Designing an antibody Fv against a protein adenylyltransferase

The target is a protein adenylyltransferase, or possibly one domain of it. Its binding site spans helices and adjoining loops, with charged side chains beside a hydrophobic patch.

Target sequence: MATTYNVSYLRTKFSDKIKRILKKHESELREKCGIKEIGVFGSYMRGKEKKGSDIDILVEFYPDAGMDLITFVELEKYLSDLLGVKVDLVMKSALKPQIGKHILKGAVYI

Starting Fv: VH: QVQLVQSGAEVKKPGASVKVSCKAFGYTFTDGNIHWVRQAPGQGLEWVGWILPEIGYTRYAQKFQGRVTMTRDTSISTAYMELSRLRSDDTAVYYCARDPSLSSNYIDSWGQGTMVTVSS VL: DIQMTQSPSSVSASVGDRVTIACQASQYIRKTLNWYQQRPGKAPQLLIYKASSLYSGVPSRFSGSGSGTDFTLTINSLQPEDFATYYCQQSFLFTATFGGGTKLEIK

Backbone model:
């Protein structure tokens, strides 16, 4: 009972911490990286993530962001260091149609 | 109101290391980045790197990678830059500088500078 | 690292002149470019941020333009206090490199 509740509570607090950090840095990411929207999705948001799993970050860029593969990898690494957990960065424009509807429905935007 | 106060001038021999401190006043230290920028006598500005005091994340100019370490102590609102294996062309004024980073990523406040002289 | 090429390296001009200073990035940086003024013996001071936004307290005779890789700083009707060295600085993503500077001298 207490052990299960503590794990769920810690995962919920972890998700709230991630959102807070992203919110604090929202303007920097938007202006510096050309990010139009950024959100958290996947199992960490639902508190069901297995130990060692990545946190899923959904991102949409402005058309003139100038994002290429190298800068995208740098952004993913920066976000991982900023959040203290391995980030799996996913472009909204790269979502497959069938999966994208479900991801967008469950995402928590900053 | 924002003020960055740096440690005093240093004279070093080639091969030594130097550590410059930068104490911040008048704002929440963890709300922005601290850049380090140097200027050799009669020369232009050269970016050395930056640190995000909140988490200690650092990025260095490629030229200094492997020789510079930037740290901070958030309990005393102080940033540090350590440059190792000094050589004569490291002689410069070293500035710490605040980047509020909330919107525009620009430097709006500079320390007074620390002269580091490397002489054989 | 992104390289910033500034031109000219120096320019001589008279009070009342219009001066244009160029800055070119080695890659696309959108509008993440700032301009600084440095007077002898002083720390630099911010003039323009995000390519064209005038920083608080800076006279309107200063203006900036550009996007992508090519940027300009324009000083209309030079005043005696404008004779200084000017630097561009990119702030794209995770680095913040400076141009080589342009020294503006009185003719």
């Amino acid at each position: 009972m207490a052990t299960t509740y503590n794990v769920s509570y810690l995962r919920t607090k972890f998700s709230d911490k991630i959102k807070r950090i992203l919110k604090k840095h929202e303007s920097e990411l938007r202006e510096k990286c050309g990010i139009k929207e950024i959100g958290v999705f996947g199992s960490y948001m639902r508190g069901k993530e297995k130990k060692g799993s990545d946190i899923d970050i959904l991102v949409e860029f402005y058309p003139d962001a100038g994002m290429d593969l190298i800068t995208f990898v740098e952004l993913e690494k920066y976000l991982s260091d900023l959040l203290g957990v391995k980030v799996d960065l996913v472009m909204k424009s790269a979502l497959k149609p069938q999966i994208g509807k479900h991801i967008l429905k469950g995402a928590v935007y900053i | 109101q924002v003020q960055l106060v740096q440690s005093g001038a240093e004279v070093k021999k080639p091969g030594a290391s130097v550590k410059v401190s930068c104490k911040a006043f008048g704002y929440t230290f963890t709300d922005g980045n601290i850049h380090w920028v140097r200027q050799a006598p009669g020369q232009g500005l050269e970016w050395v790197g930056w640190i995000l005091p909140e988490i200690g994340y650092t990025r260095y100019a490629q030229k200094f990678q492997g020789r510079v370490t930037m740290t901070r102590d958030t309990s005393i609102s102080t940033a540090y830059m350590e440059l190792s294996r000094l050589r004569s062309d490291d002689t410069a004024v070293y500035y710490c500088a605040r980047d509020p980073s909330l919107s525009s990523n620009y430097i709006d406040s500079w320390g007074q500078g620390t002269m580091v002289t490397v002489s054989s | 690292d992104i390289q910033m090429t500034q031109s000219p390296s120096s320019v001589s001009a008279s009070v009342g002149d219009r001066v244009t200073i160029a800055c070119q990035a080695s890659q696309y940086i959108r509008k993440t470019l700032n301009w600084y003024q440095q007077r002898p013996g002083k720390a630099p001071q911010l003039l323009i941020y995000k390519a064209s936004s005038l920083y608080s307290g800076v006279p309107s005779r200063f203006s900036g333009s550009g996007s992508g890789t090519d940027f300009t700083l324009t000083i209309n009707s030079l005043q005696p206090e404008d004779f200084a060295t000017y630097y561009c600085q990119q702030s794209f993503l995770f680095t913040a490199t400076f141009g080589g500077g342009t020294k503006l001298e009185i003719k």

Every structure and binding effect here is predicted by computer, and none is measured at the bench. Binder residues carry H: for the heavy chain or L: for the light, and target residues have no prefix. Numbering is sequential along each chain.

At the start, H:D31 and H:E54 form salt bridges with K24, while H:I55, H:Y57 and L:F94 cover the helix bearing Y78. L:L93 hydrogen-bonds through its backbone to K32 and rests against C33 and T71. L:Y28 and L:R30 meet the loop around D64. Each candidate is made from, and compared with, the template, meaning the best design so far.

Provided H:Y57W and L:F94H are present, the binder's hold on the target is predicted to loosen. In the template, H:Y57 of CDR-H2 lies against Y78 and D81, and L:F94 of CDR-L3 against E74, L75 and Y78. The candidate has no reliable bound structure, so its contacts are unknown. Either the larger indole or the more polar histidine could suit this helix poorly.

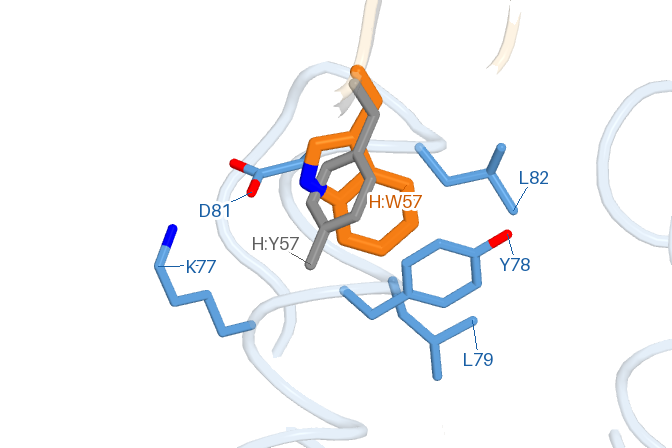
H:Y57W is laid onto the template's pose near K77, Y78, D81 and L82, with the old side chain gray, the new one orange and target residues blue. In every panel, a dashed line is a polar contact in that particular model; the description keeps to bonds found in a majority of the models.

Carrying H:Y57F and L:Y28S, the Fv is expected to bind about as well as the template, which stays. Phenylalanine keeps the packing on Y78 and D81, suggesting that the ring suffices here. In CDR-L1, serine gives up tyrosine's hydrogen bond and packing at the D64 loop. Meanwhile L:R30 trades its backbone partners for a salt bridge with D64 and contact with Y62, and H:D99 pairs with K32. Gains and losses may cancel.

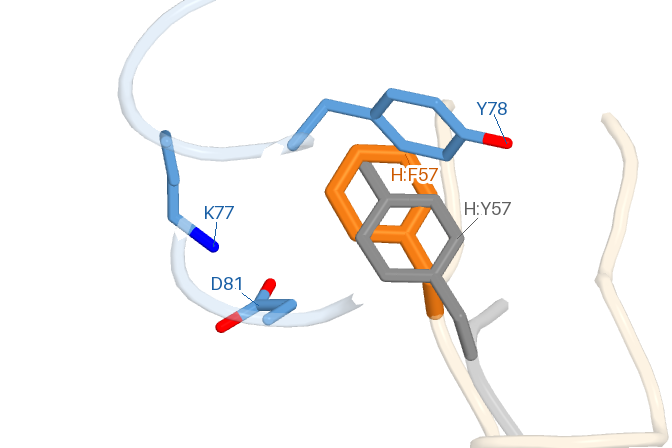
H:Y57F is shown with K77, Y78 and D81.

As a result of L:F92Q and L:L93T, neighbors in CDR-L3, predicted affinity is lost. L:F92 only brushes K32, A65 and G66, whereas L:L93 sits against C33 and T71. No dependable pose emerges. Both mutations make the loop more polar and may remove useful hydrophobic surface, but their effects cannot be separated.

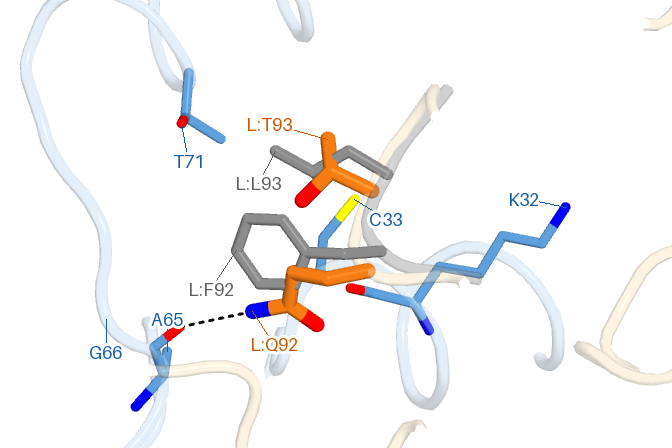
L:L93T and L:F92Q appear with K32, C33, A65, G66 and T71.

Here L:L93D alone lowers predicted binding, and the Fv cannot be placed with certainty. Aspartate branches much as leucine does, but is shorter and charged. Burying a carboxylate against C33 and T71 would cost it its surrounding water, a likely reason to prefer leucine.

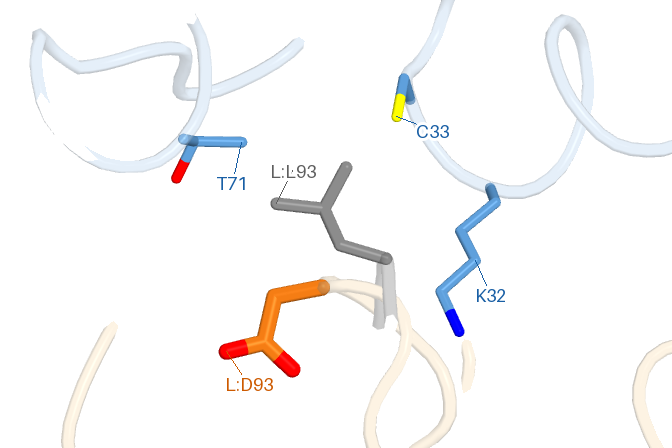
L:L93D is drawn beside K32, C33 and T71.

For the candidate with H:I55W and H:S103H, modelled binding deteriorates. H:I55 in CDR-H2 contacts L82, and H:S103 in CDR-H3 just reaches S27 and E31. Both replacements add bulk, so crowding is plausible, though there is no trustworthy complex in which to check it.

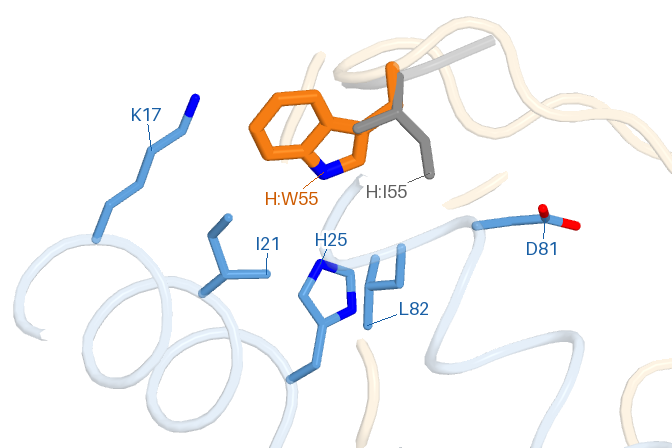
H:I55W is overlaid on the template's pose with I21, H25, D81 and L82.

With H:L102W and L:R30S present, the hold on the target is expected to loosen. H:L102 in CDR-H3 only grazes K24 and E28, but L:R30 in CDR-L1 hydrogen-bonds to the backbone of E31, K32 and A65. The new contacts are unresolved. Serine is probably too short to replace arginine, and tryptophan may add difficulties of its own.

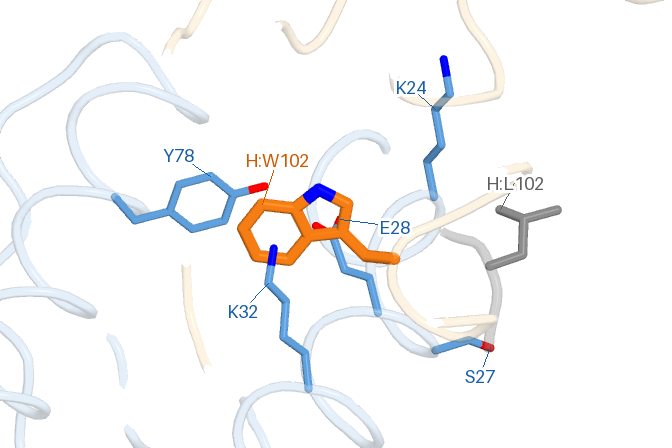
H:L102W is placed on the template's pose near K24, S27, E28 and K32.

Carrying L:R30S and L:F94G, the Fv is predicted to be a weaker binder than the template, and it finds no convincing pose. The same arginine is lost, together with the ring that covers E74, L75 and Y78. Glycine offers no side chain for packing and may also make CDR-L3 more flexible.

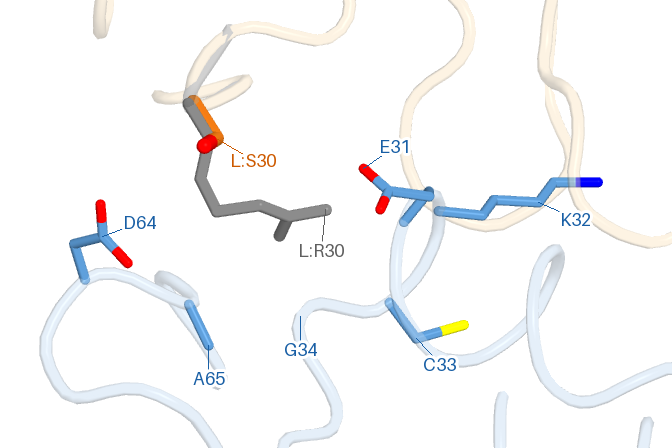
L:R30S is superposed on the template's pose with E31, K32, D64 and A65.

As a result of H:W50F and L:L93Y, computed affinity falls. H:W50 in CDR-H2 makes only glancing contact with K32 and Y78, and the candidate's placement is uncertain. A rigid tyrosine may not fit where leucine meets C33 and T71, although shrinking the tryptophan could also matter.

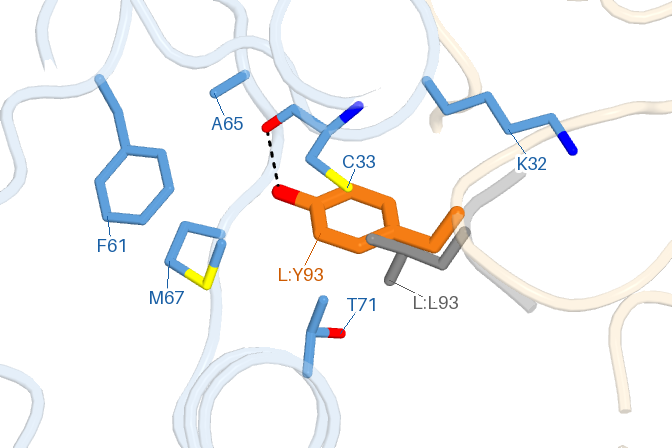
L:L93Y is shown among K32, C33, F61, M67 and T71.

Here H:L52W and H:Y57H, both in CDR-H2, lower modelled binding. H:L52 is at the edge of contact with H25, Y78 and L82, while H:Y57 leans on Y78 and D81. Without a settled pose, we can only suspect that tryptophan is too large or that histidine covers the helix less well.

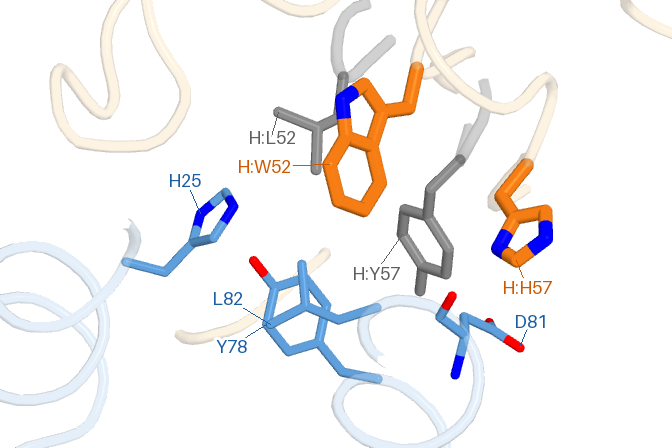
H:Y57H and H:L52W appear with H25, Y78, D81 and L82.

For the H:L52V and L:S91P candidate, predicted binding deteriorates. The old contacts explain little, since H:L52 hardly reaches the target and L:S91 only skims K32, and the new ones cannot be assigned. Valine shortens the reach further, and proline could distort CDR-L3. The starting design remains the template.

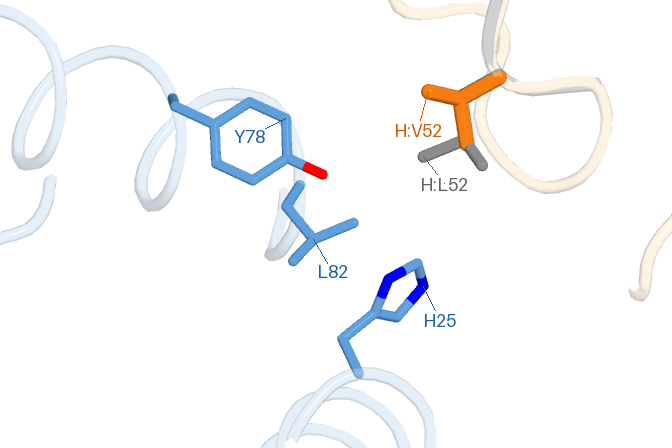
H:L52V is laid onto the template's pose beside H25, Y78 and L82.

Provided H:L102P and L:Y28S are present, the binder's hold is predicted to tighten. Proline settles against K24 and H25, where leucine made only marginal contact with that helix, and its ring may steady CDR-H3. Serine keeps a hydrogen bond to the D64 backbone. L:R30 gains Y62 and a salt bridge with D64 but releases the E31 and K32 backbone, L:F92 closes onto K32, and H:E54 loses its hydrogen bond to H25. The earlier neutral result involving L:Y28S points toward proline, but neither mutation is tested alone. Both enter the template.

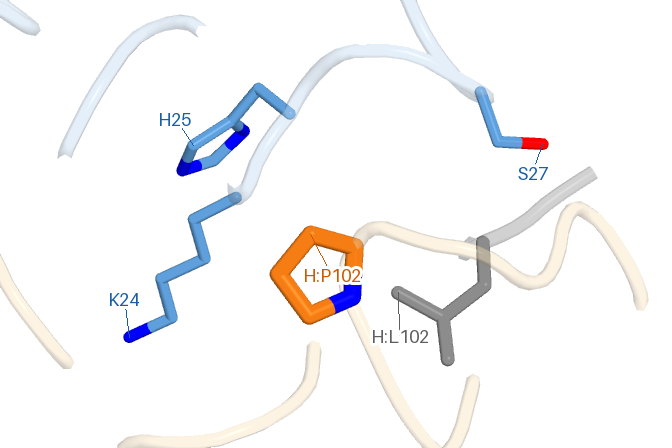
H:L102P is drawn with K24, H25 and S27.

Carrying L:S91Y and L:F94V, the Fv is expected to be a far weaker binder than this new template. No credible complex is obtained. Tyrosine may crowd the space near K32 that serine scarcely uses, while valine may be too short to span E74, L75 and Y78 as phenylalanine does.

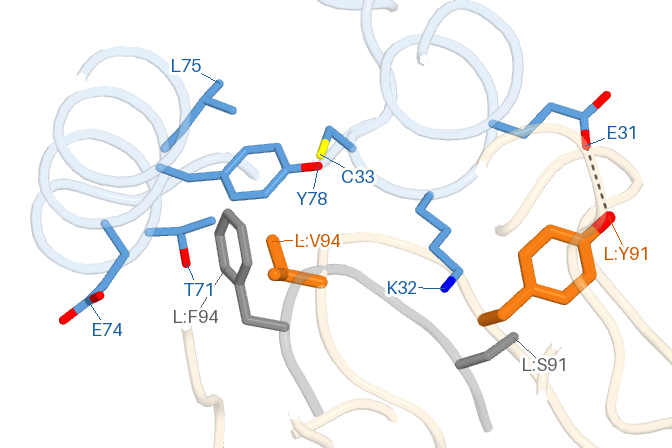
L:F94V and L:S91Y are shown with K32, C33, E74, L75 and Y78.

As a result of L:F94L alone, predicted affinity is gained. Leucine keeps E74 and Y78 and exchanges L75 for C33. Nearby, H:W50 now meets Y78, H:Y57 hydrogen-bonds to E74, and H:R59 switches from a salt bridge to packing with E74. H:P102 loses its packing against K24, as does L:R30 against D64. A smaller side chain that is still hydrophobic seems to let CDR-H2 fit the helix better. The mutation is carried forward.

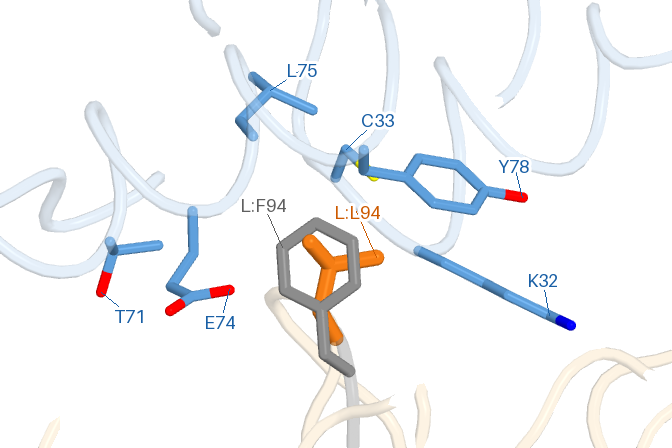
L:F94L appears with C33, T71, E74, L75 and Y78.

Here H:S104T and L:S28R sharply lower computed binding. In the template, the backbone of H:S104 in CDR-H3 hydrogen-bonds to K32, and L:S28 hydrogen-bonds to D64. Both replacements lose these bonds and keep only faint contact, and new contacts by L:R30 and L:F92 do not compensate. Small serines may allow a close approach that larger residues prevent.

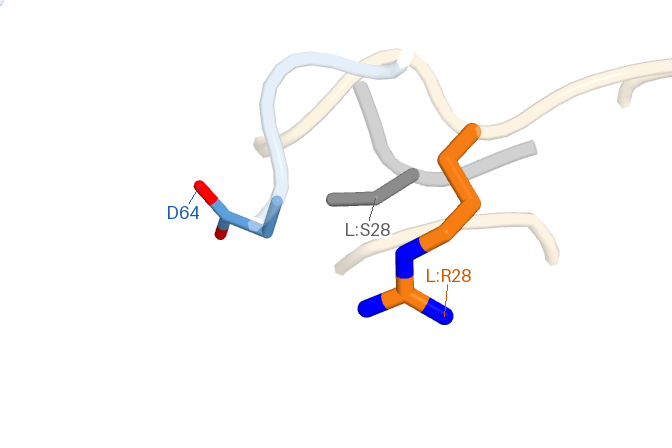
L:S28R is drawn beside D64.

For the H:L52Y and L:F92Y candidate, predicted binding improves. H:Y52 lies against H25 and Y78, where leucine only brushed Y78 and L82. L:Y92 retains the ring's contacts with K32, G34 and A65 and adds a hydrogen bond to the A65 backbone, presumably through its hydroxyl. H:I55 also gains Y78, while L:S28 loses its packing against D64. Either tyrosine may supply the benefit, and both join the template.

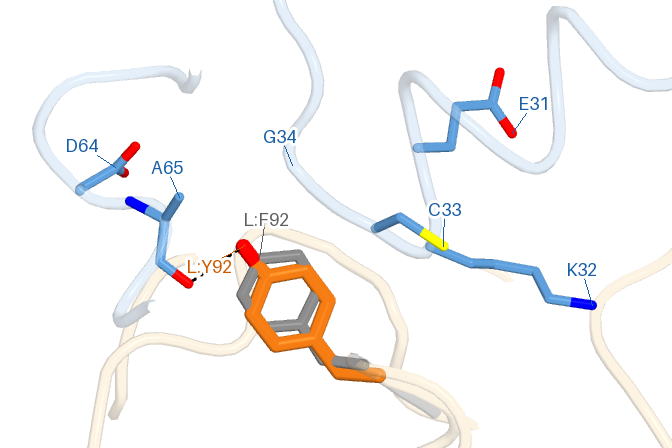
L:F92Y is shown with K32, G34, D64 and A65.

With H:P102I present, the modelled grip on the target holds about steady. Isoleucine keeps H25 and adds K24, but H:I55 slips off Y78. This suggests that a moderately sized nonpolar residue can serve here without proline's ring. The template keeps proline.

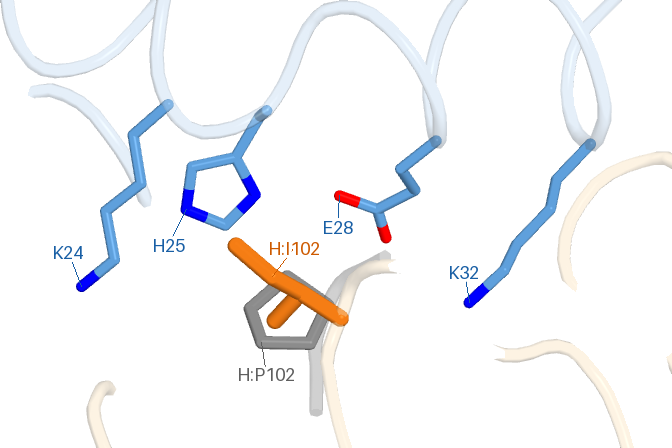
H:P102I appears with K24, H25, E28 and K32.

Carrying H:E54Y, the Fv is predicted to bind more weakly than the template. This CDR-H2 glutamate forms a salt bridge with K24, whereas tyrosine finds no lasting partner, and H:Y52 also loses H25. As the mutation stands alone, it is good evidence that the charge pair matters.

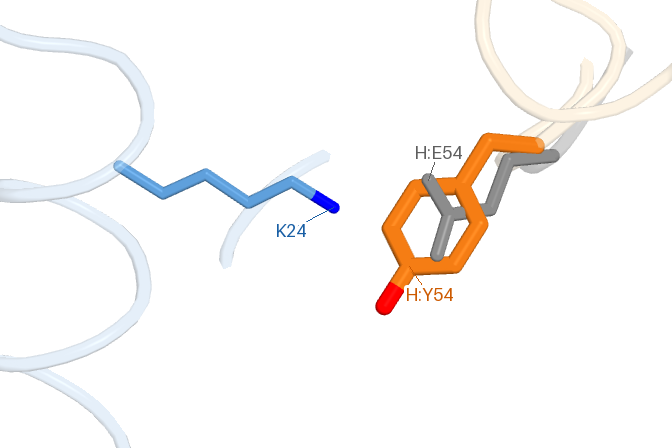
H:E54Y is drawn with K24.

As a result of H:Y57F and L:L93A, much predicted affinity is lost, and no well-defined pose remains. Alanine probably cannot fill leucine's place against C33 and T71. H:Y57F appeared tolerable earlier, but the template's tyrosine now hydrogen-bonds to E74, so removing its hydroxyl may also carry a cost.

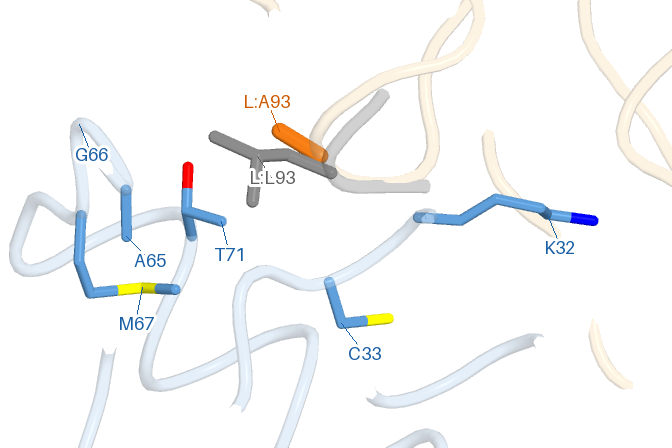
L:L93A is overlaid on the template's pose with K32, C33, M67 and T71.

The best design overall therefore carries H:L52Y, H:L102P, L:Y28S, L:F92Y and L:F94L. It is predicted to bind far better than the start, with moderate confidence in the modelled interface.

Its sequence: VH: QVQLVQSGAEVKKPGASVKVSCKAFGYTFTDGNIHWVRQAPGQGLEWVGWIYPEIGYTRYAQKFQGRVTMTRDTSISTAYMELSRLRSDDTAVYYCARDPSPSSNYIDSWGQGTMVTVSS VL: DIQMTQSPSSVSASVGDRVTIACQASQSIRKTLNWYQQRPGKAPQLLIYKASSLYSGVPSRFSGSGSGTDFTLTINSLQPEDFATYYCQQSYLLTATFGGGTKLEIK

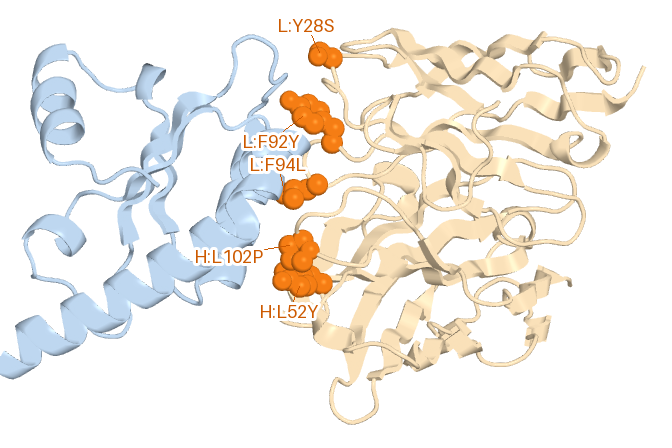
The whole complex shows the target in pale blue, the binder in pale orange and side chains that differ from the start as orange spheres.

What does this target want from a binder? Around Y78, the predictions favor aromatic and aliphatic cover from H:W50, H:Y52, H:I55, H:Y57 and L:L94, with leucine preferred to phenylalanine at the last of these. They favor leucine at L:93 against C33 and T71, tyrosine at L:92 within reach of the A65 backbone, and proline or isoleucine at H:102 against H25.

The charged residues call for complementary partners. K32 is the focus, paired with H:D99, hydrogen-bonded by the backbones of H:S104 and L:L93, and flanked by H:N105, L:T32 and L:Y92. Around it, H:E54 pairs with K24, L:K50 with E31 and L:R30 with D64.

The predictions argue most directly against putting an acid at L:93 or replacing the one at H:54. Paired mutations add less certain warnings against other replacements of L:L93, shortening L:R30, making L:94 very small or polar, and enlarging the serines at L:28, L:91 and H:104. They favor keeping these charge pairs and close hydrogen bonds while adjusting the size of the hydrophobic side chains between them.